A nanobody against an EthD family reductase

The nanobody covers a surface of this bacterial EthD family reductase where a helix lies beside a set of strands, mixing aromatic and aliphatic side chains with charged ones. All structures here are computed, and every change in binding is a prediction rather than a measurement.

Target sequence: MKEGRYLWLVTSKAAPGKEEEYNKWYDQHVATFFKFPGLKRVVRNRCYQPMQNPDSCPQYVVIYEFDKKEDLEVFVKSDAAEAARKEFEEGWKGFGDFLWSGWYEPVKKLER

Starting nanobody: QVQLVESGGGLVQPRGSLRLSCAASGFTYFVVFSSWYRQAPGKEREMVSTIDNYLGVINYSDSVKGRFTISRDNAKNTVYLHMNSLKPEDTAVYYCNARNGRENPWGQGTQVTVSS

In silico complex, binder last:
Amino acid sequence: MKEGRYLWLVTSKAAPGKEEEYNKWYDQHVATFFKFPGLKRVVRNRCYQPMQNPDSCPQYVVIYEFDKKEDLEVFVKSDAAEAARKEFEEGWKGFGDFLWSGWYEPVKKLER
Amino acid sequence: QVQLVESGGGLVQPRGSLRLSCAASGFTYFVVFSSWYRQAPGKEREMVSTIDNYLGVINYSDSVKGRFTISRDNAKNTVYLHMNSLKPEDTAVYYCNARNGRENPWGQGTQVTVSS
Repeated sequence: MKEGRYLWLVTSKAAPGKEEEYNKWYDQHVATFFKFPGLKRVVRNRCYQPMQNPDSCPQYVVIYEFDKKEDLEVFVKSDAAEAARKEFEEGWKGFGDFLWSGWYEPVKKLER
Repeated sequence: QVQLVESGGGLVQPRGSLRLSCAASGFTYFVVFSSWYRQAPGKEREMVSTIDNYLGVINYSDSVKGRFTISRDNAKNTVYLHMNSLKPEDTAVYYCNARNGRENPWGQGTQVTVSS
């Protein structure tokens, strides 16, 4: 890839005692989003070592990657995004909490 | 106990501006959608603006597009409606709504009156 990717970062945490149920739901949830061809990569990440401000370190971060800003614009109107939105509205049943999310544009890329 | 409290309404001259606030309290879970609706006397409640806090998608009704802006402050759990270029036909009680998979409260409303 010649330029950095556009990112959608979504952070959350599992409810106490519900991490298995939370992860099972979320693994399917990201697969629903991934049906959109312009979504090039999705990685779910679990915090294994909080650092300076542990309370501000989300337990999980999902990183959705797109090649171009235009892909984001198509994505939010896509059948995949609509299906995932309904999945969240109807299926998110107290096994976790969303913390924050945001869309990020690339500003600098280095590669080895 | 989940509550939404609107504020910022009032009497304003045509072409004036107001900022409405919708402060949320008591939510246990992330608010997925936030909305502003309005209702003029004798009319049905109509959508003004929505924000999908999950995907970041914002929508406006045609009647307010270009004049009103919805925004949110997640740290304060507050949604705003910035109203510019107000017209007499914007006169209504404005209601906020917020929802997630468990909770779907409405505020009690705030009156906006634009003098003719």

Residues are numbered sequentially along each chain, without an antibody numbering scheme. Each variant is built on the incumbent, the best design so far, and compared with it.

The first variant combines L55H in CDR2 with R99W in CDR3. L55 rests against target W8, F33, A81 and R85, while R99 forms a salt bridge with target E89. The result is a predicted loss, with no reliable pose. A polar ring may suit the leucine's largely nonpolar site poorly, and tryptophan cannot keep the bridge, but the two effects are inseparable.

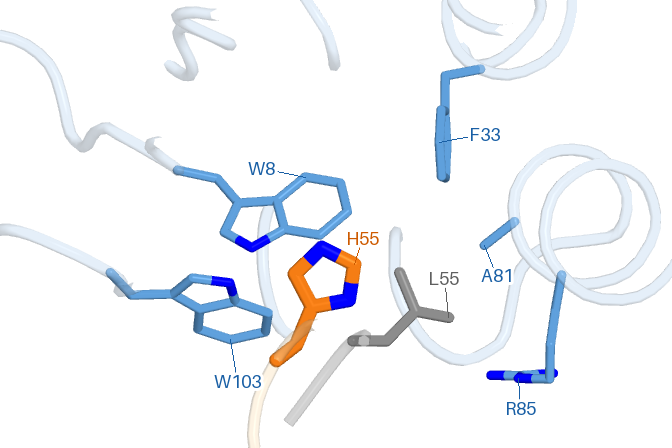
L55H laid onto the earlier pose by target W8, F33, A81, R85 and W103, with the old side chain gray, the new orange and target residues blue. Each close-up shows one of several predicted models, with close polar atoms joined by dashes; the description keeps to bonds found in a majority of the models.

N100T alters a CDR3 residue with no consistent target contact. Predicted binding is essentially unchanged, so the starting design stays. The threonine grazes target F88 and the pose shifts: binder Y29 gains target K13 and L99, while binder Y54 lets go of target H29 and F88, perhaps an even trade.

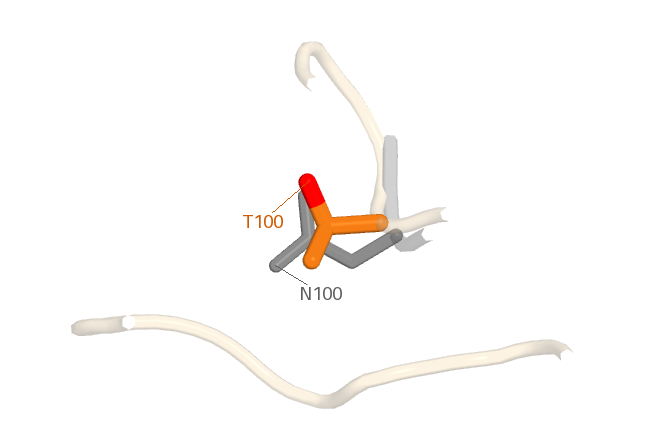
N100T, with the old binder laid onto the new pose and no target residue near enough to draw.

Y54F removes the hydroxyl from a CDR2 tyrosine that hydrogen-bonds to target H29 and lies against that residue, F33, F88 and F98. A predicted loss follows, and the model cannot place the binder with confidence. The hydroxyl probably helps secure the ring in the starting arrangement.

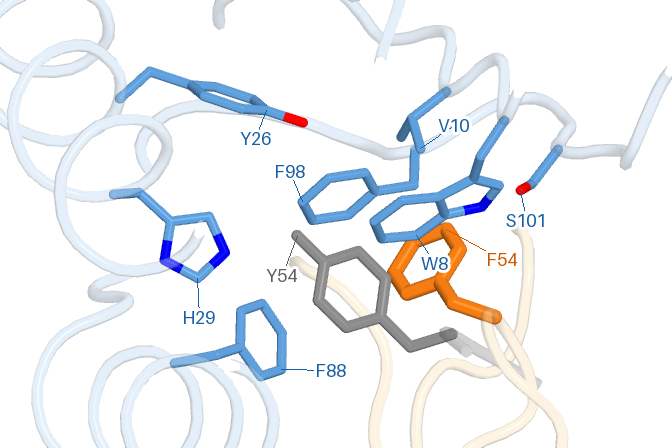
Y54F among target W8, V10, Y26, H29, F88, F98 and S101.

L55N replaces the leucine by target W8 and A81, and G101I enlarges a CDR3 glycine that skims target E89. The predicted loss is large, and no trustworthy pose emerges. Lost nonpolar contact could be responsible, as could a branched side chain crowding the loop.

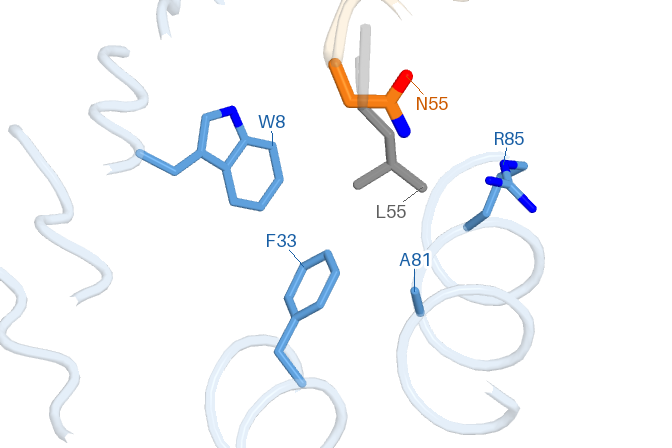
L55N laid onto the earlier pose, with target W8, F33, A81 and R85.

D52V changes the CDR2 aspartate that pairs with target R85. This gives a predicted loss and leaves the placement uncertain. Valine offers the arginine neither charge nor hydrogen bonding, which likely matters while this is its salt-bridge partner.

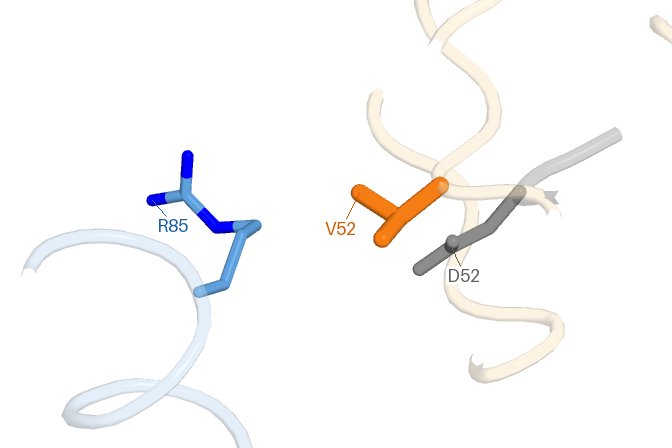
D52V beside target R85.

N53D puts a charge on a CDR2 residue that only brushes target S101. It comes out as a predicted loss. The aspartate finds no lasting partner, and so small a contact change hardly explains the result.

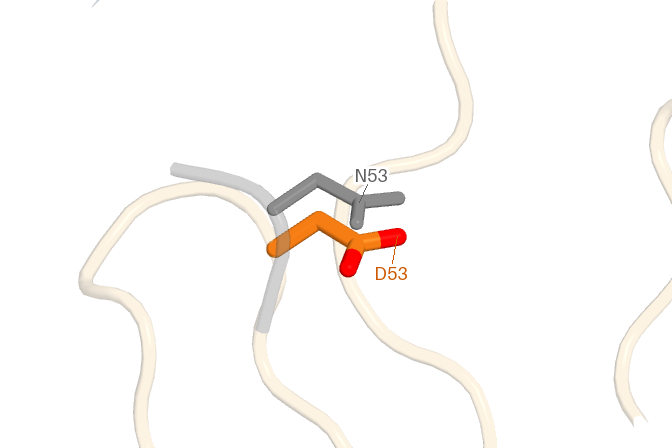
N53D, with no target residue near enough to draw.

Y54N takes the tyrosine ring away from target H29 and the neighboring phenylalanines, while R102L replaces a CDR3 arginine lightly touching target K93 and G94. Together they bring a large predicted loss, without a dependable pose. Asparagine may be too small and polar for this aromatic site, though R102L could contribute.

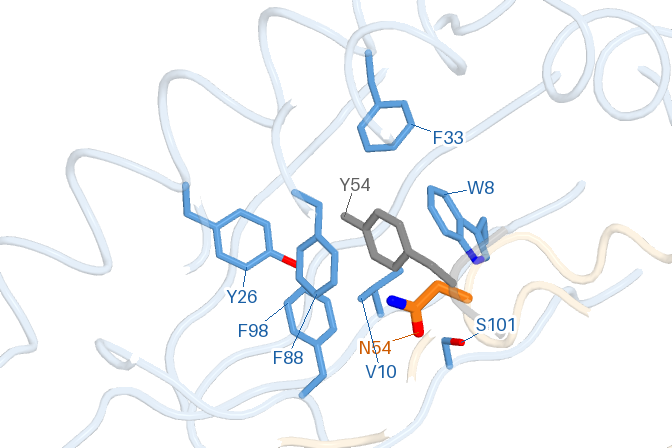
Y54N laid onto the earlier pose, with target W8, V10, Y26, F33, F88, F98 and S101.

R99L and G101D both act near target E89, which the arginine bridges and the glycine just reaches. The outcome is a large predicted loss, and the binder's position is unresolved. Removing a positive charge and adding a negative one beside a glutamate is plausibly repulsive.

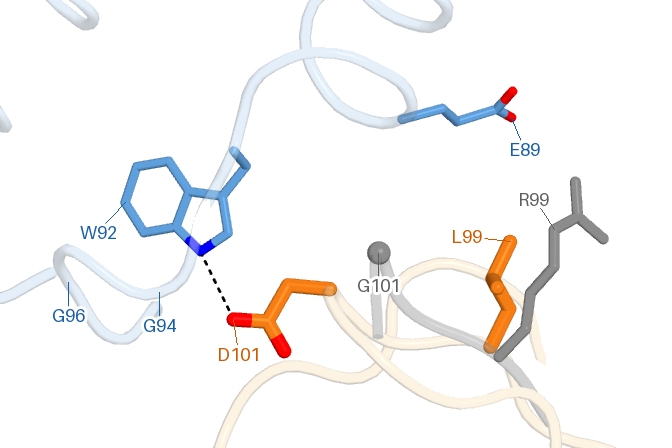
G101D and R99L near target E89, W92, G94 and G96.

R102Y swaps the arginine at the fringe of target K93 and G94 for an aromatic residue. Predicted binding holds level, and the starting design remains the incumbent. The tyrosine leans on K93 and binder G101 gains a backbone hydrogen bond with target E89, apparently to little net effect.

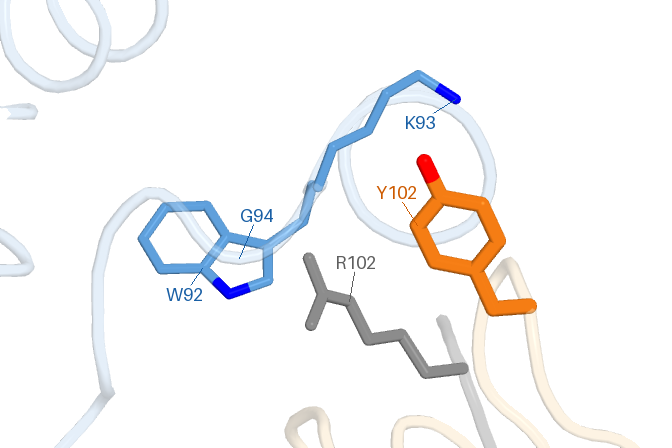
R102Y beside target W92, K93 and G94.

Y54L replaces the tyrosine bonded to target H29, and N59E changes a CDR2 residue with no stable contact. The pair yields a predicted gain and becomes the incumbent. In a shifted pose, L54 touches target F98 and hydrogen-bonds through backbone to W8 and S101, while E59 forms a salt bridge with target R85. Binder F30 gains target L99 and W100, and binder F33 gains F88, although binder L55 leaves target F33 and R85. A compact nonpolar residue and a new acid may together allow better seating on the strands; neither can be credited alone.

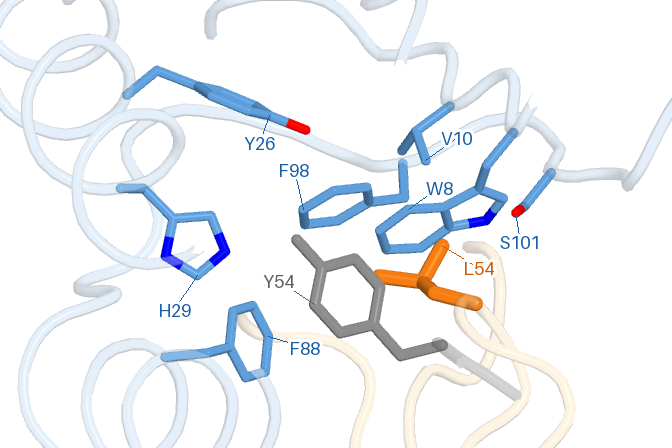
Y54L among target W8, V10, Y26, H29, F88, F98 and S101.

D52N neutralizes the aspartate, which now lies against target R85 without a salt bridge, and comes with N100T at a position still lacking steady contact. This is a predicted gain, and both are carried forward. N52 only grazes R85, T100 holds no contact, and binder Y29 picks up target K13 and L99, while binder L55 loses a backbone hydrogen bond to target W103. The charge at 52 may be dispensable once E59 is present, but the source of the gain is unclear.

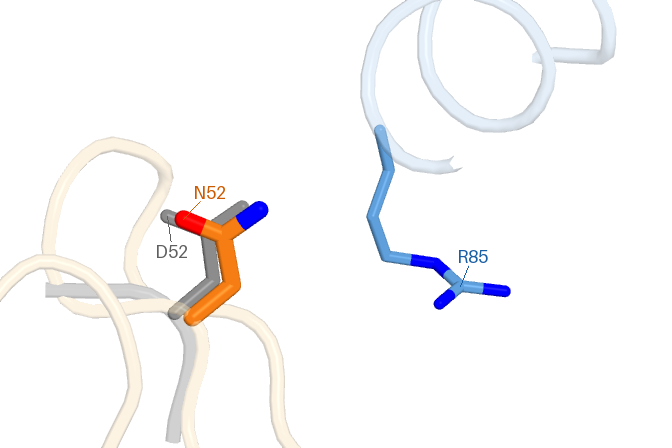
D52N beside target R85.

R102K shortens an arginine that now contacts target A15 and G94 and forms a salt bridge with D97. There is no appreciable predicted change, so arginine stays. Lysine keeps no steady contact and binder Y29 releases target K13 and L99, but new backbone hydrogen bonds, from binder F30 to target D97 and binder L55 to target W103, may compensate.

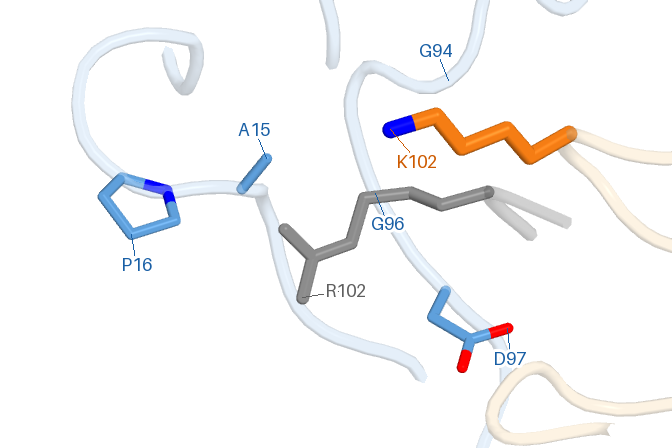
R102K near target A15, P16, G94, G96 and D97.

Y29N trims the CDR1 tyrosine that hydrogen-bonds to target K13 and also touches D97 and L99. The prediction is about the same, and the incumbent stands. Asparagine retains only D97, suggesting that the other contacts add little.

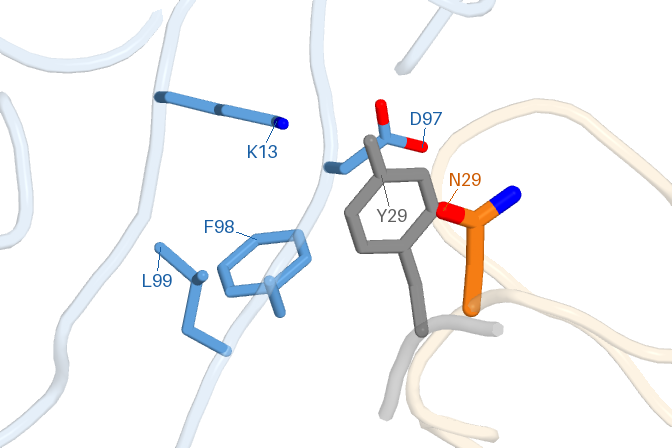
Y29N by target K13, D97, F98 and L99.

F33H alters the binder's CDR1 phenylalanine against target R85, F88 and E89, and R102I removes the arginine bridging target D97. A large predicted loss results. H33 keeps F88 and E89 but loses R85, while I102 lies against target G94, G96 and D97 without a bridge. Since lysine also loses that bridge at no predicted cost, the more polar ring at 33 is a suspect, though isoleucine's shape or lack of charge could matter too.

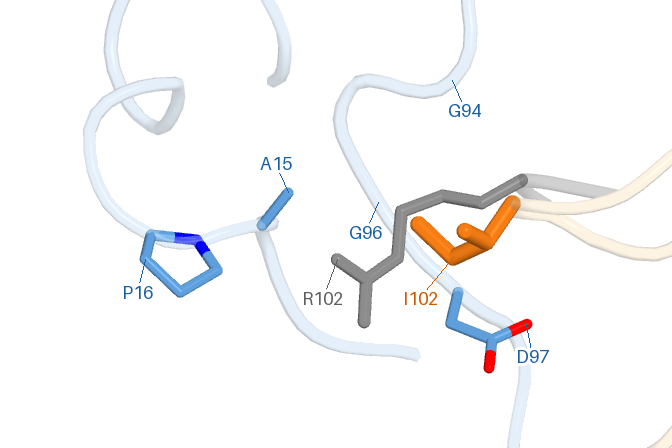
R102I near target A15, P16, G94, G96 and D97.

V32L lengthens a CDR1 side chain that touches target F88 and F98. It produces a predicted gain and joins the incumbent. Leucine meets the same two rings, while binder F33 loses target E89 and binder L54 loses target F98. With no new partner, the likely explanation is that the extra carbon fills the space between the rings better.

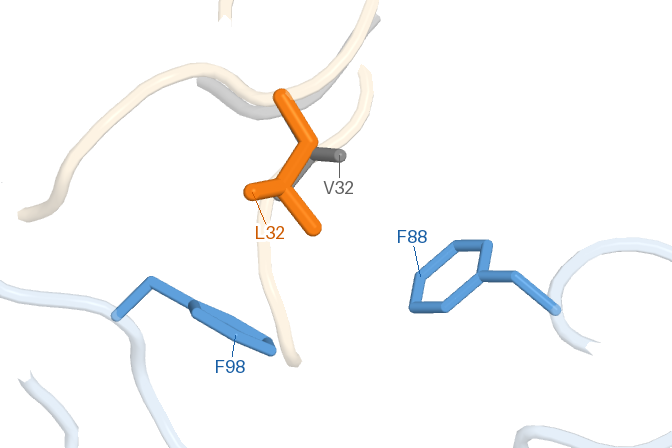
V32L with target F88 and F98.

Y29V replaces the tyrosine on target K13, D97 and L99, while F30G strips a CDR1 ring lying across target F98, L99, W100 and S101. The variant shows a predicted loss and is set aside. V29 keeps D97 and L99, and G30 retains only the backbone hydrogen bond with F98. Given the tolerance of Y29N, the missing phenylalanine is the likelier cause, though it is not tested alone.

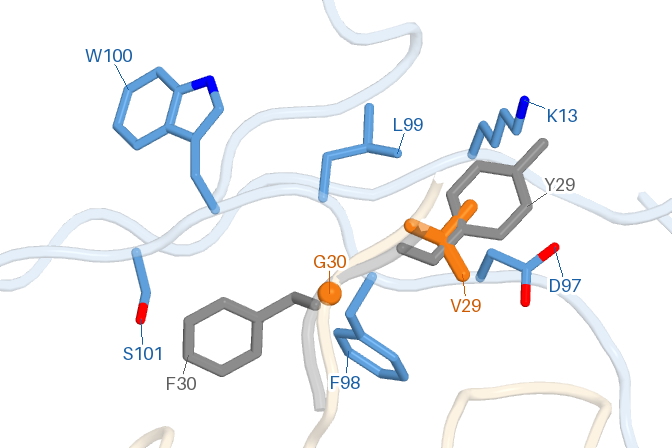
Y29V and F30G along target K13, D97, F98, L99, W100 and S101.

The best design overall carries V32L, D52N, Y54L, N59E and N100T, and shows a large predicted gain over the start, with a confidently modelled interface.

Final nanobody: QVQLVESGGGLVQPRGSLRLSCAASGFTYFVLFSSWYRQAPGKEREMVSTINNLLGVIEYSDSVKGRFTISRDNAKNTVYLHMNSLKPEDTAVYYCNARTGRENPWGQGTQVTVSS

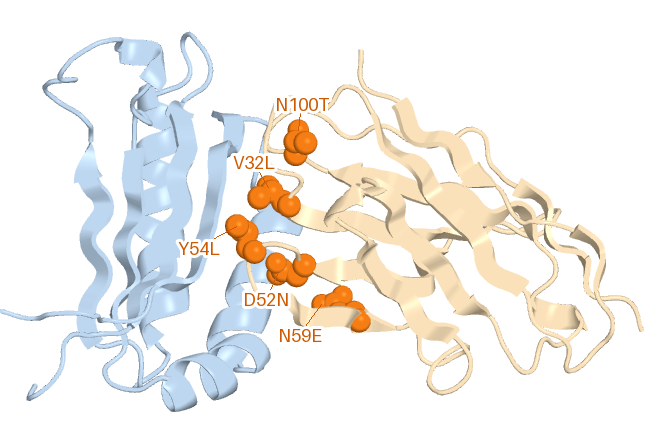
The final complex, target pale blue and binder pale orange, with side chains that differ from the start as orange spheres.

The predictions favor a binder that covers this target's nonpolar surface with well-fitted hydrophobic side chains. In CDR1, that means phenylalanine at 30 along target F98 to S101, leucine at 32 against F88 and F98, and phenylalanine at 33 on R85 and F88. In CDR2, leucines at 54 and 55 cover target W8, with V10 and V76 respectively, and V57 also meets V76. Of these, only the preference for leucine over valine at 32 is isolated by a single substitution.

The charged contacts are less settled. Binder E59 ends up near the like-charged target E82 without its bridge to R85, and binder R99 ends up on target F88 rather than E89. Binder positions 29 and 102 tolerate some variation. The predictions argue against valine at 52, aspartate at 53 and phenylalanine at 54 in the starting pose. On the weaker evidence of paired substitutions, they also discourage polar residues at 33, 54 and 55, removing the ring at 30, and replacing R99 or G101.